# A nanobody against Flavobacterium TonB, one substitution at a time

The target was the energy transducer TonB from Flavobacterium.

Target sequence: MKNLFFLILLFSFQTVLSQDNESSVAAGEELIYNVTDIDVKAEFPGGMDKFYKYFMKNFVRPENRIPGKILLSFVIESDGSIKRVQVVKSDVDEAFENEAIRILKLSPKWIPAEKDGKKVRTLLFFPVNS

Starting nanobody, numbered sequentially along its chain: DVQLVESGGGLVQAGGSLGLSCAASGTIDVILSAGWYRQAPGKQREMVATSYANGTISYADSAKGRFTISRDNAKNTVYLQMNSLKPEDTAVYYCNYFILTSSDRQVPYWGQGTQVTVSS

Predicted structure:
Amino acid sequence: MKNLFFLILLFSFQTVLSQDNESSVAAGEELIYNVTDIDVKAEFPGGMDKFYKYFMKNFVRPENRIPGKILLSFVIESDGSIKRVQVVKSDVDEAFENEAIRILKLSPKWIPAEKDGKKVRTLLFFPVNS
Amino acid sequence: DVQLVESGGGLVQAGGSLGLSCAASGTIDVILSAGWYRQAPGKQREMVATSYANGTISYADSAKGRFTISRDNAKNTVYLQMNSLKPEDTAVYYCNYFILTSSDRQVPYWGQGTQVTVSS
Repeated sequence: MKNLFFLILLFSFQTVLSQDNESSVAAGEELIYNVTDIDVKAEFPGGMDKFYKYFMKNFVRPENRIPGKILLSFVIESDGSIKRVQVVKSDVDEAFENEAIRILKLSPKWIPAEKDGKKVRTLLFFPVNS
Repeated sequence: DVQLVESGGGLVQAGGSLGLSCAASGTIDVILSAGWYRQAPGKQREMVATSYANGTISYADSAKGRFTISRDNAKNTVYLQMNSLKPEDTAVYYCNYFILTSSDRQVPYWGQGTQVTVSS
């Protein structure tokens, strides 16, 4: 059930990103690199342990939460900003999802990924247990 | 463990079309991405198209407008429709899956490759 819903959301998210389709394609939107293709991974300032602490410290747990997992995705831009925060798969309630999105959107800038000595965009997946 | 089976390669005349498929089997938890790479003799392997779990699709410049990636999640299969083929598209094409394991590790898997030959 949720997998089919996520597939619809993924197409809808692609459609939303494609609402800039003509402009973003025509503007030569930069490639989003697969993690297997980059030389230096994007990283939170101070390392990924600091990211996990940032996330947990700032998370305000909703009342009556449902135990479960959530898979988030987001783009680390070449300037280190976080964009395109999305729930990819979830078996938690909407309040938990919205809080996770809020925390990611408030993140300080990351150290961007690098390919061939150039800062590049990369897509990250972040699993979280509730 | 995950196994990948590519099919659909072959010989085609310039301007023609081919469809590639790559089915994943085994212990498959979450497919984070599935895509296609190619390698011509004496050249480095290059990304052709990648489909991500969040709906993002990335194409190499050489593929834009001619190639279309799609997925059938029920069959754990990724497809590459290649139209308007050119001799420059001649290469071994590899599928690549990136899978999130139950222990939250993100692991790449590669197919064995399928030859695509475009004659002038």

All structures and changes in binding described here were predicted by computation, and none was measured.

## CDR2 and the target's I32 loop

Trial 1 changed S to K at position 58, in CDR2, and brought a large predicted loss against the parent, meaning the best design so far. S58 had hydrogen-bonded to the backbone of target I32, whereas the variant could not be placed reliably. A long, charged lysine probably could not replace a small hydroxyl so close to the target's main chain.

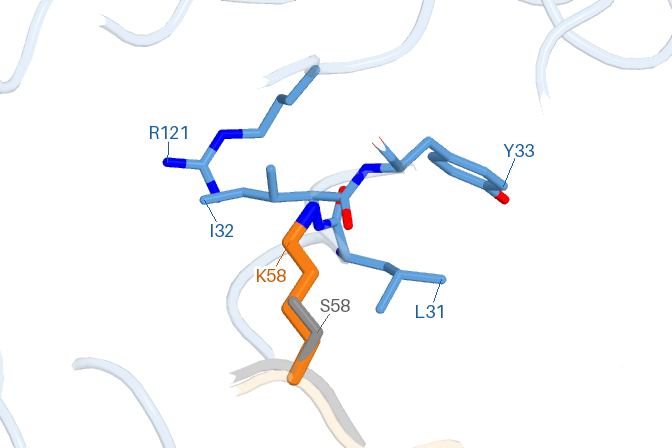
S to K at position 58, overlaid on the parent's pose near target I32, with the old side chain gray, the new one orange and target residues blue. In every panel, a dashed line is a polar contact in that particular model; the text goes by what most predictions agree on, which may be fewer bonds.

In trial 2, Y to V at neighboring position 59 left computed binding about level. Tyrosine had only grazed target L31, and valine grazed target V25 and L31, suggesting that the ring contributed little. The parent stayed.

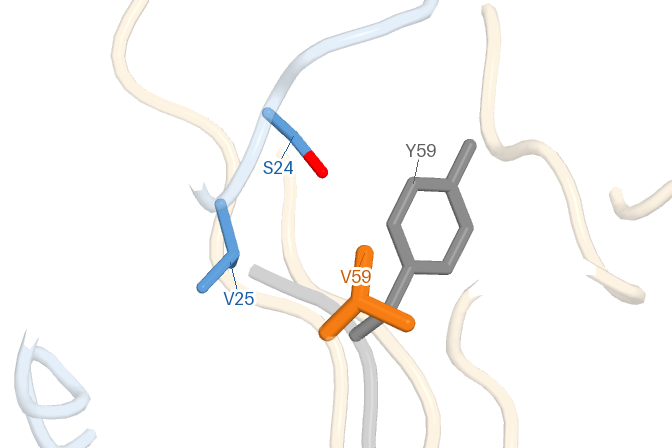
Y to V at position 59, with target S24 and V25.

## Around the target's F125 strand and L31

Trial 3, Q to K at position 106 in CDR3, came out far behind in the prediction. Glutamine had hydrogen-bonded to the backbone of target F125, and with lysine no dependable pose emerged. A neutral amide, able to donate and accept hydrogen bonds, plausibly suited that backbone better.

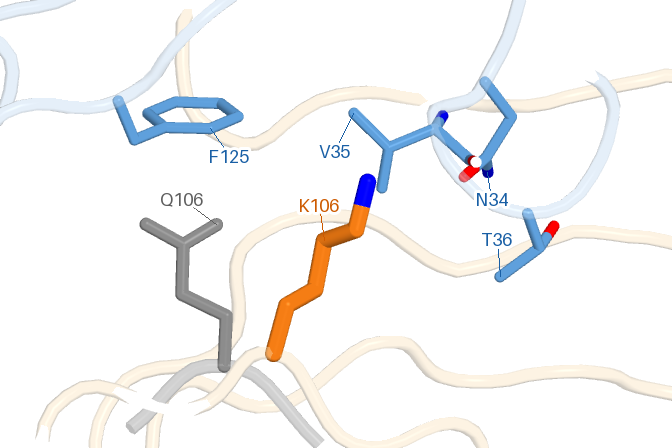
Q to K at position 106, overlaid on the parent's pose, with target N34, V35, T36 and F125.

D to F at position 104, also in CDR3, made no appreciable predicted difference in trial 4 and was not kept. Aspartate had formed a salt bridge with target K69 and touched target P127. In a shifted pose, phenylalanine lay against target K69, P127, V128 and N129, so broader packing may have offset the lost charge pair.

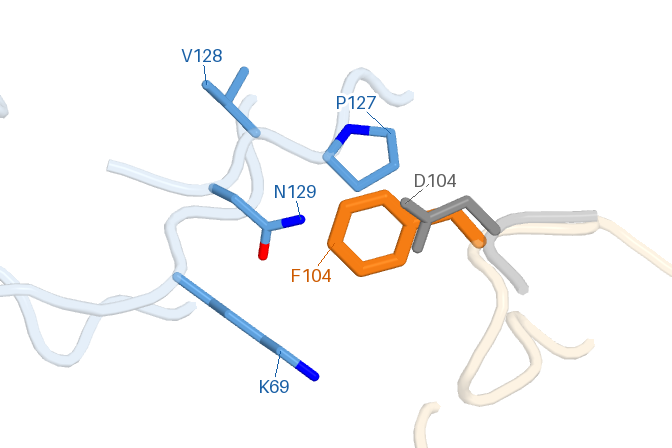
D to F at position 104, with target K69, P127, V128 and N129.

Trial 5 changed L to S at position 100 in CDR3, and predicted binding held steady. Leucine had rested on target L71 and P127, while serine found no lasting partner. As the pose moved, binder Y52 gained a hydrogen bond to the backbone of target I32, perhaps in compensation, and binder N54 left target L123. Leucine was retained.

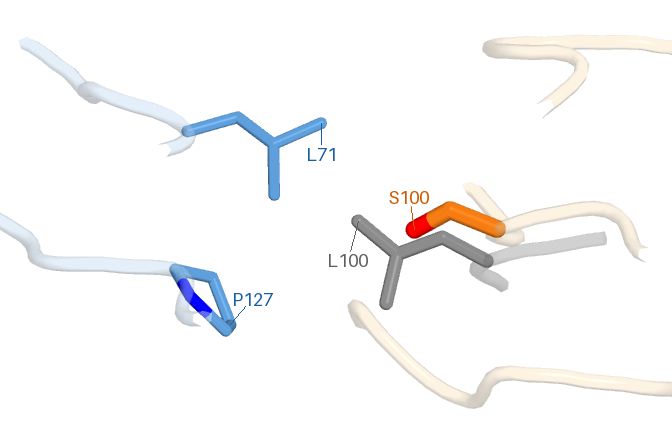
L to S at position 100, with target L71 and P127.

With Y to I at position 59 in CDR2, trial 6 roughly tied the parent in the prediction and did not replace it. Both side chains merely brushed target L31, again suggesting a tolerant position. Elsewhere, binder K64 gained a hydrogen bond to the backbone of target E29, and binder L100 lost contact with target P127.

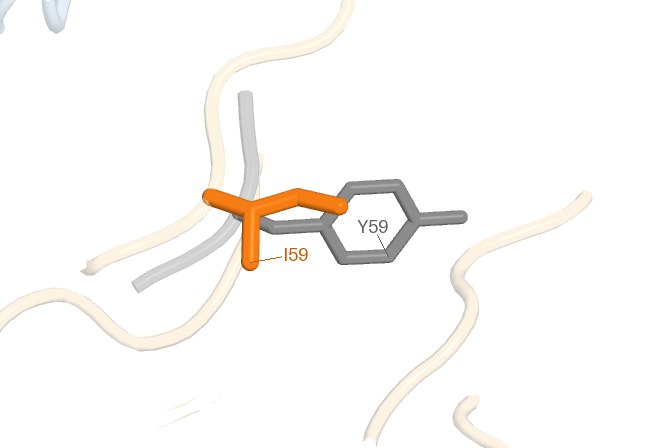
Y to I at position 59, with no target residue near enough to draw.

Trial 7 changed L to K at position 32 in CDR1, and computed binding went down sharply. Leucine had sat against the ring of target F125, but the lysine variant had no trustworthy pose. Pressing a charge onto that nonpolar surface likely cost hydration without supplying a charged partner.

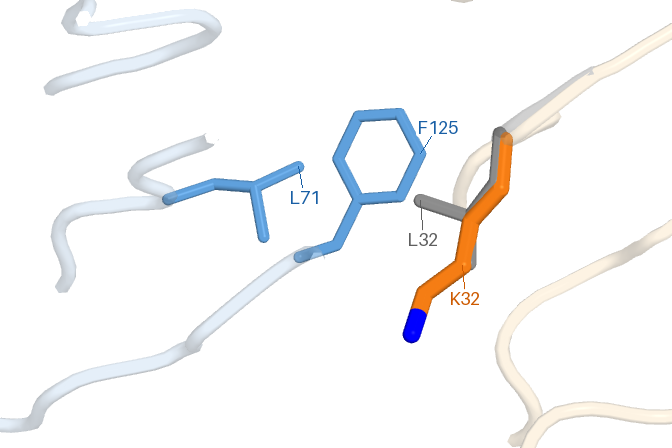
L to K at position 32, overlaid on the parent's pose, with target L71 and F125.

In trial 8, S to T at position 102 in CDR3 was neutral in the prediction and was set aside. Although the pose shifted, either residue only skimmed target K69, so the added methyl group apparently had little to engage.

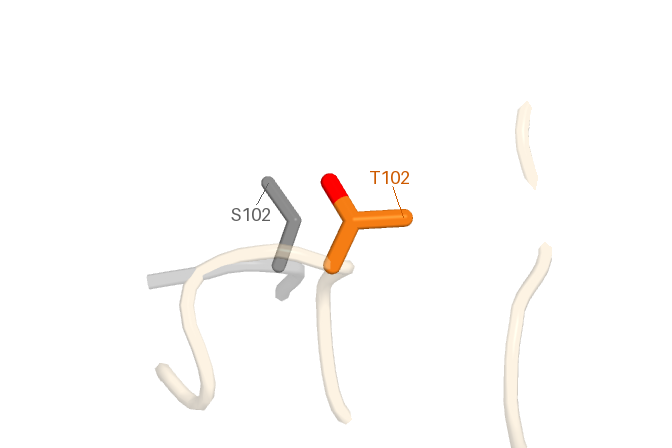
S to T at position 102, with no target residue within drawing range.

## The strands bearing target K69, S73 and Q86

Trial 9 changed N to Y at position 54 in CDR2, and predicted binding was much weaker. Asparagine had nestled against target S73 and L123, with its backbone hydrogen-bonded to target Q86. The variant's placement was uncertain, possibly because the bulky ring did not fit there.

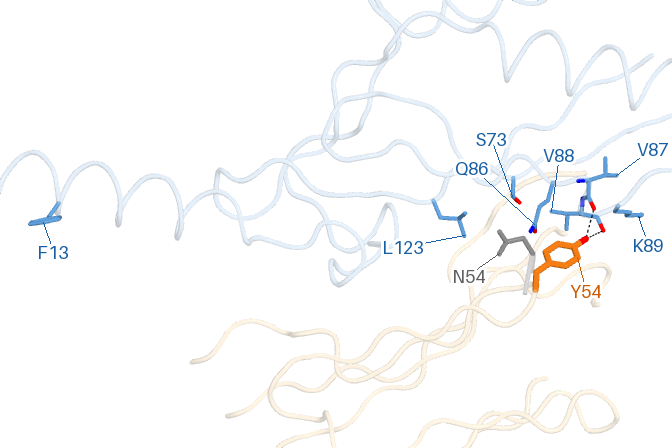
N to Y at position 54, with target residues including S73, Q86, V88 and L123.

N to L at position 54, in trial 10, also gave a large predicted loss. Leucine met target Q86 and V88 instead of S73 and L123, and the backbone hydrogen bond disappeared. In the altered pose, target K89 gained a salt bridge with binder D29 and packing from binder V30. Binder Y52 bonded to the backbone of target I32, while binder L100 left target P127. Both substitutions at 54 suggested that the site needed a compact, polar residue.

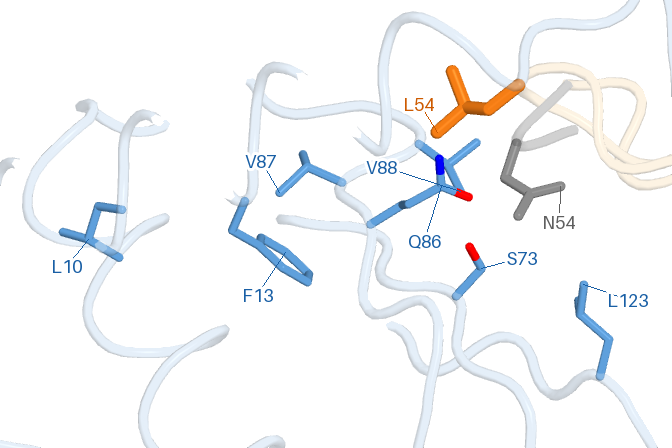
N to L at position 54, with target residues including S73, Q86, V88 and L123.

Trial 11, L to V at position 100 in CDR3, sent computed binding far down. Valine lost leucine's hold on target L71 and P127, and the pose shifted. Binder D29, V30 and Y52 gained the same contacts as in trial 10, while binder D104 came off target P127. Serine had given up leucine's packing without penalty, so that loss alone did not explain this result. Valine's branching next to the backbone may have disturbed the loop.

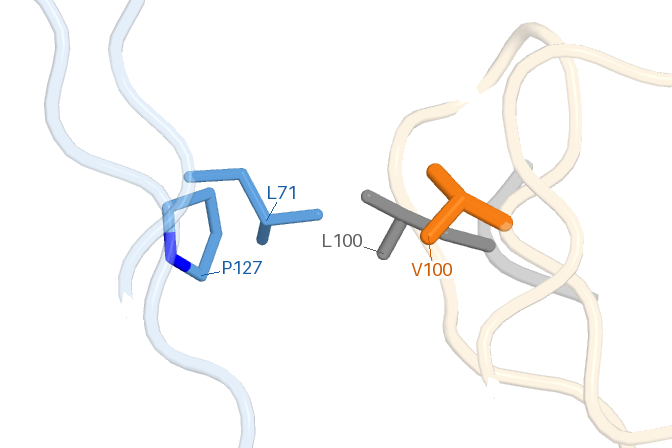
L to V at position 100, with target L71 and P127.

When trial 12 changed D to K at position 104 in CDR3, the variant came out behind in the prediction. Contact with target P127 survived a shift in pose, and framework residue Y37 of the binder gained a hydrogen bond to target N34, but the salt bridge to target K69 was gone. Since uncharged phenylalanine had been tolerated, repulsion between the lysines was a likelier cause than the missing bridge alone.

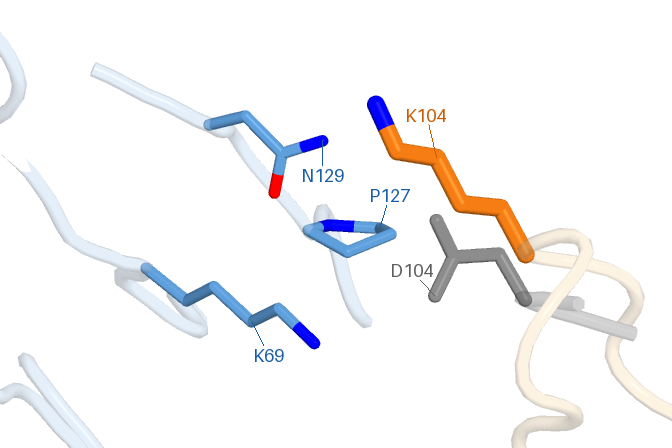
D to K at position 104, with target K69, P127 and N129.

## Around the target's I32 to T36 segment

Trial 13 changed I to T at position 57 in CDR2, with essentially no predicted effect. The pose moved, but neither residue kept a contact with the target, which may explain the indifference. The starting design remained the parent.

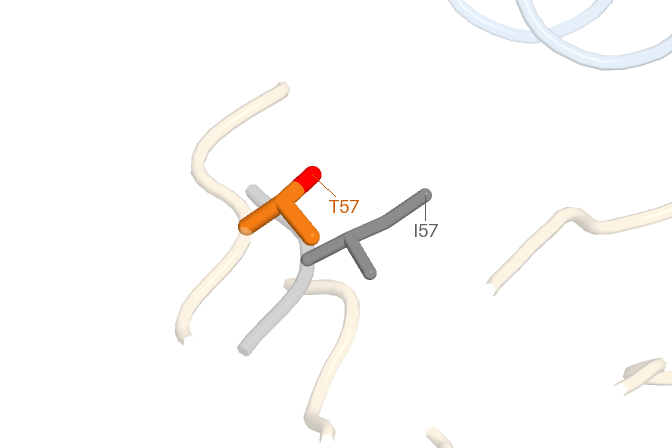
I to T at position 57, with no target residue close enough to show.

In trial 14, F to L at position 98 in CDR3 produced a predicted gain, and the variant became the parent. Phenylalanine had pressed against target V35 and T36, whereas leucine only lightly touched these and target N34. Binder Y52 gained the hydrogen bond to the backbone of target I32, and binder N54 lost its packing against target L123. The smaller hydrophobic side chain may have let this segment settle more comfortably. The new bond could not be the whole explanation, having also appeared alongside predicted losses.

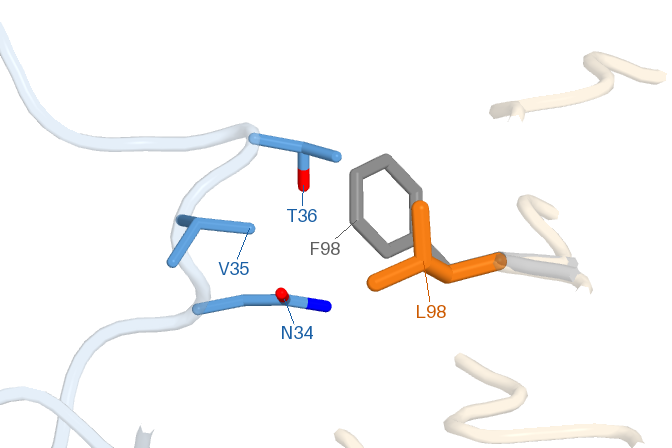
F to L at position 98, with target N34, V35 and T36.

Trial 15 added S to N at position 33, in CDR1, to the L98 parent; computed binding scarcely moved, and serine stayed. Both residues hydrogen-bonded to target N34, and asparagine also packed against it. Binder Y52 gained packing with target I32, binder T56 reached target L123, and binder N96 bonded to target N34. However, binder Y37 lost a hydrogen bond to target T36 and Y52 lost packing with target N34, so the changes may have cancelled out.

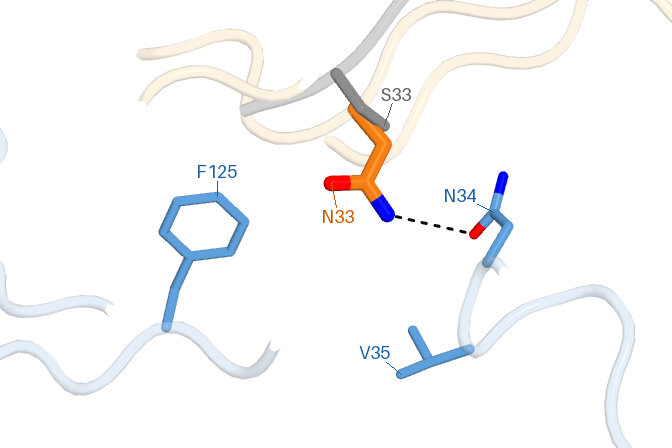
S to N at position 33, with target N34, V35 and F125.

P to V at position 108 in CDR3 left trial 16 about even with the parent in the prediction, and was not adopted. Valine leaned on target T36, which proline had hardly reached. Binder N54 regained target L123 and binder I57 met target S24, yet the extra contacts brought no clear benefit.

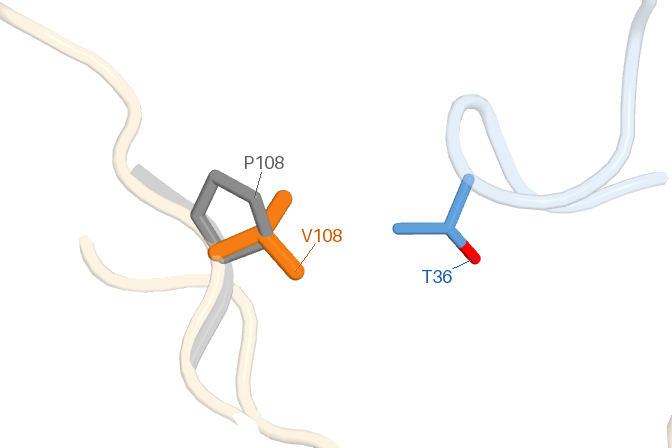
P to V at position 108, with the parent overlaid on the new pose beside target T36.

Trial 17 changed T to I at position 56 in CDR2, and predicted binding was stronger, so the substitution was kept alongside L98. Threonine had hydrogen-bonded to target R84, while isoleucine lay against target I32. Burying nonpolar surface between two isoleucines was plausibly worth more than a hydrogen bond for which water could compete.

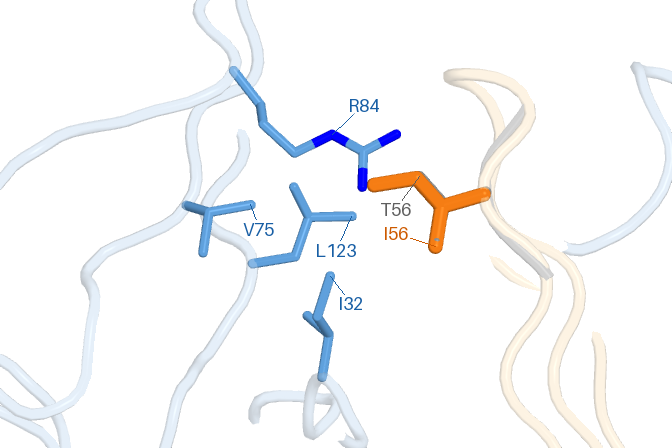
T to I at position 56, with the parent overlaid on the new pose near target I32, V75, R84 and L123.

## The whole interface

The best design combined F to L at position 98 with T to I at position 56, and came out far ahead of the start in the prediction, with a confidently modelled interface.

Final sequence: DVQLVESGGGLVQAGGSLGLSCAASGTIDVILSAGWYRQAPGKQREMVATSYANGIISYADSAKGRFTISRDNAKNTVYLQMNSLKPEDTAVYYCNYLILTSSDRQVPYWGQGTQVTVSS

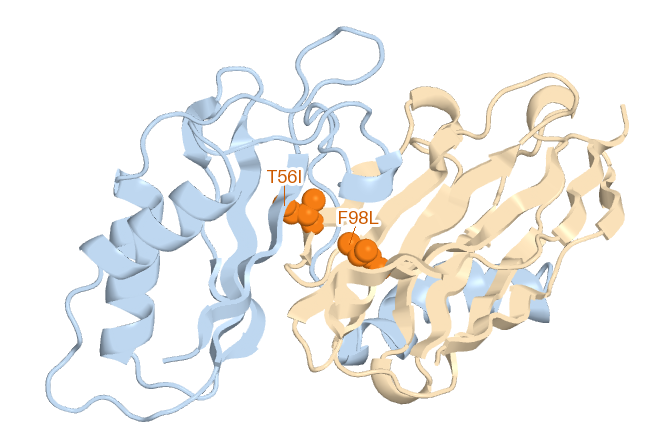
The final complex, with the target pale blue, the binder pale orange and the substituted side chains I56 and L98 as orange spheres.

The predictions favored a binder that hydrogen-bonded to the target's backbone while covering nearby nonpolar side chains. Binder Y52 and S58 bonded to the backbone at target I32, Y52 also at target N34, and binder Q106 at target F125. Binder L32, Y52 and A53 covered target F125, and binder M47 covered target L31. Polar contacts joined binder S33 to target N34, binder Y37 to target T36 and D37, and binder N54 to target S73 and Q86. Binder positions 37, 47, 52 and 53 were never varied, so their preferences remained untested.

Among the residues tried, the predictions favored aliphatic side chains at binder positions 32, 56 and 98, compact polar ones at 54 and 58, and a neutral amide at 106. Position 104 accepted aspartate or phenylalanine, and position 100 accepted leucine or serine. Substitutions at 33, 57, 59, 102 and 108 mattered little. For predicted binding, the choices to avoid were lysine at 32, 58, 104 or 106, tyrosine or leucine at 54, and valine at 100.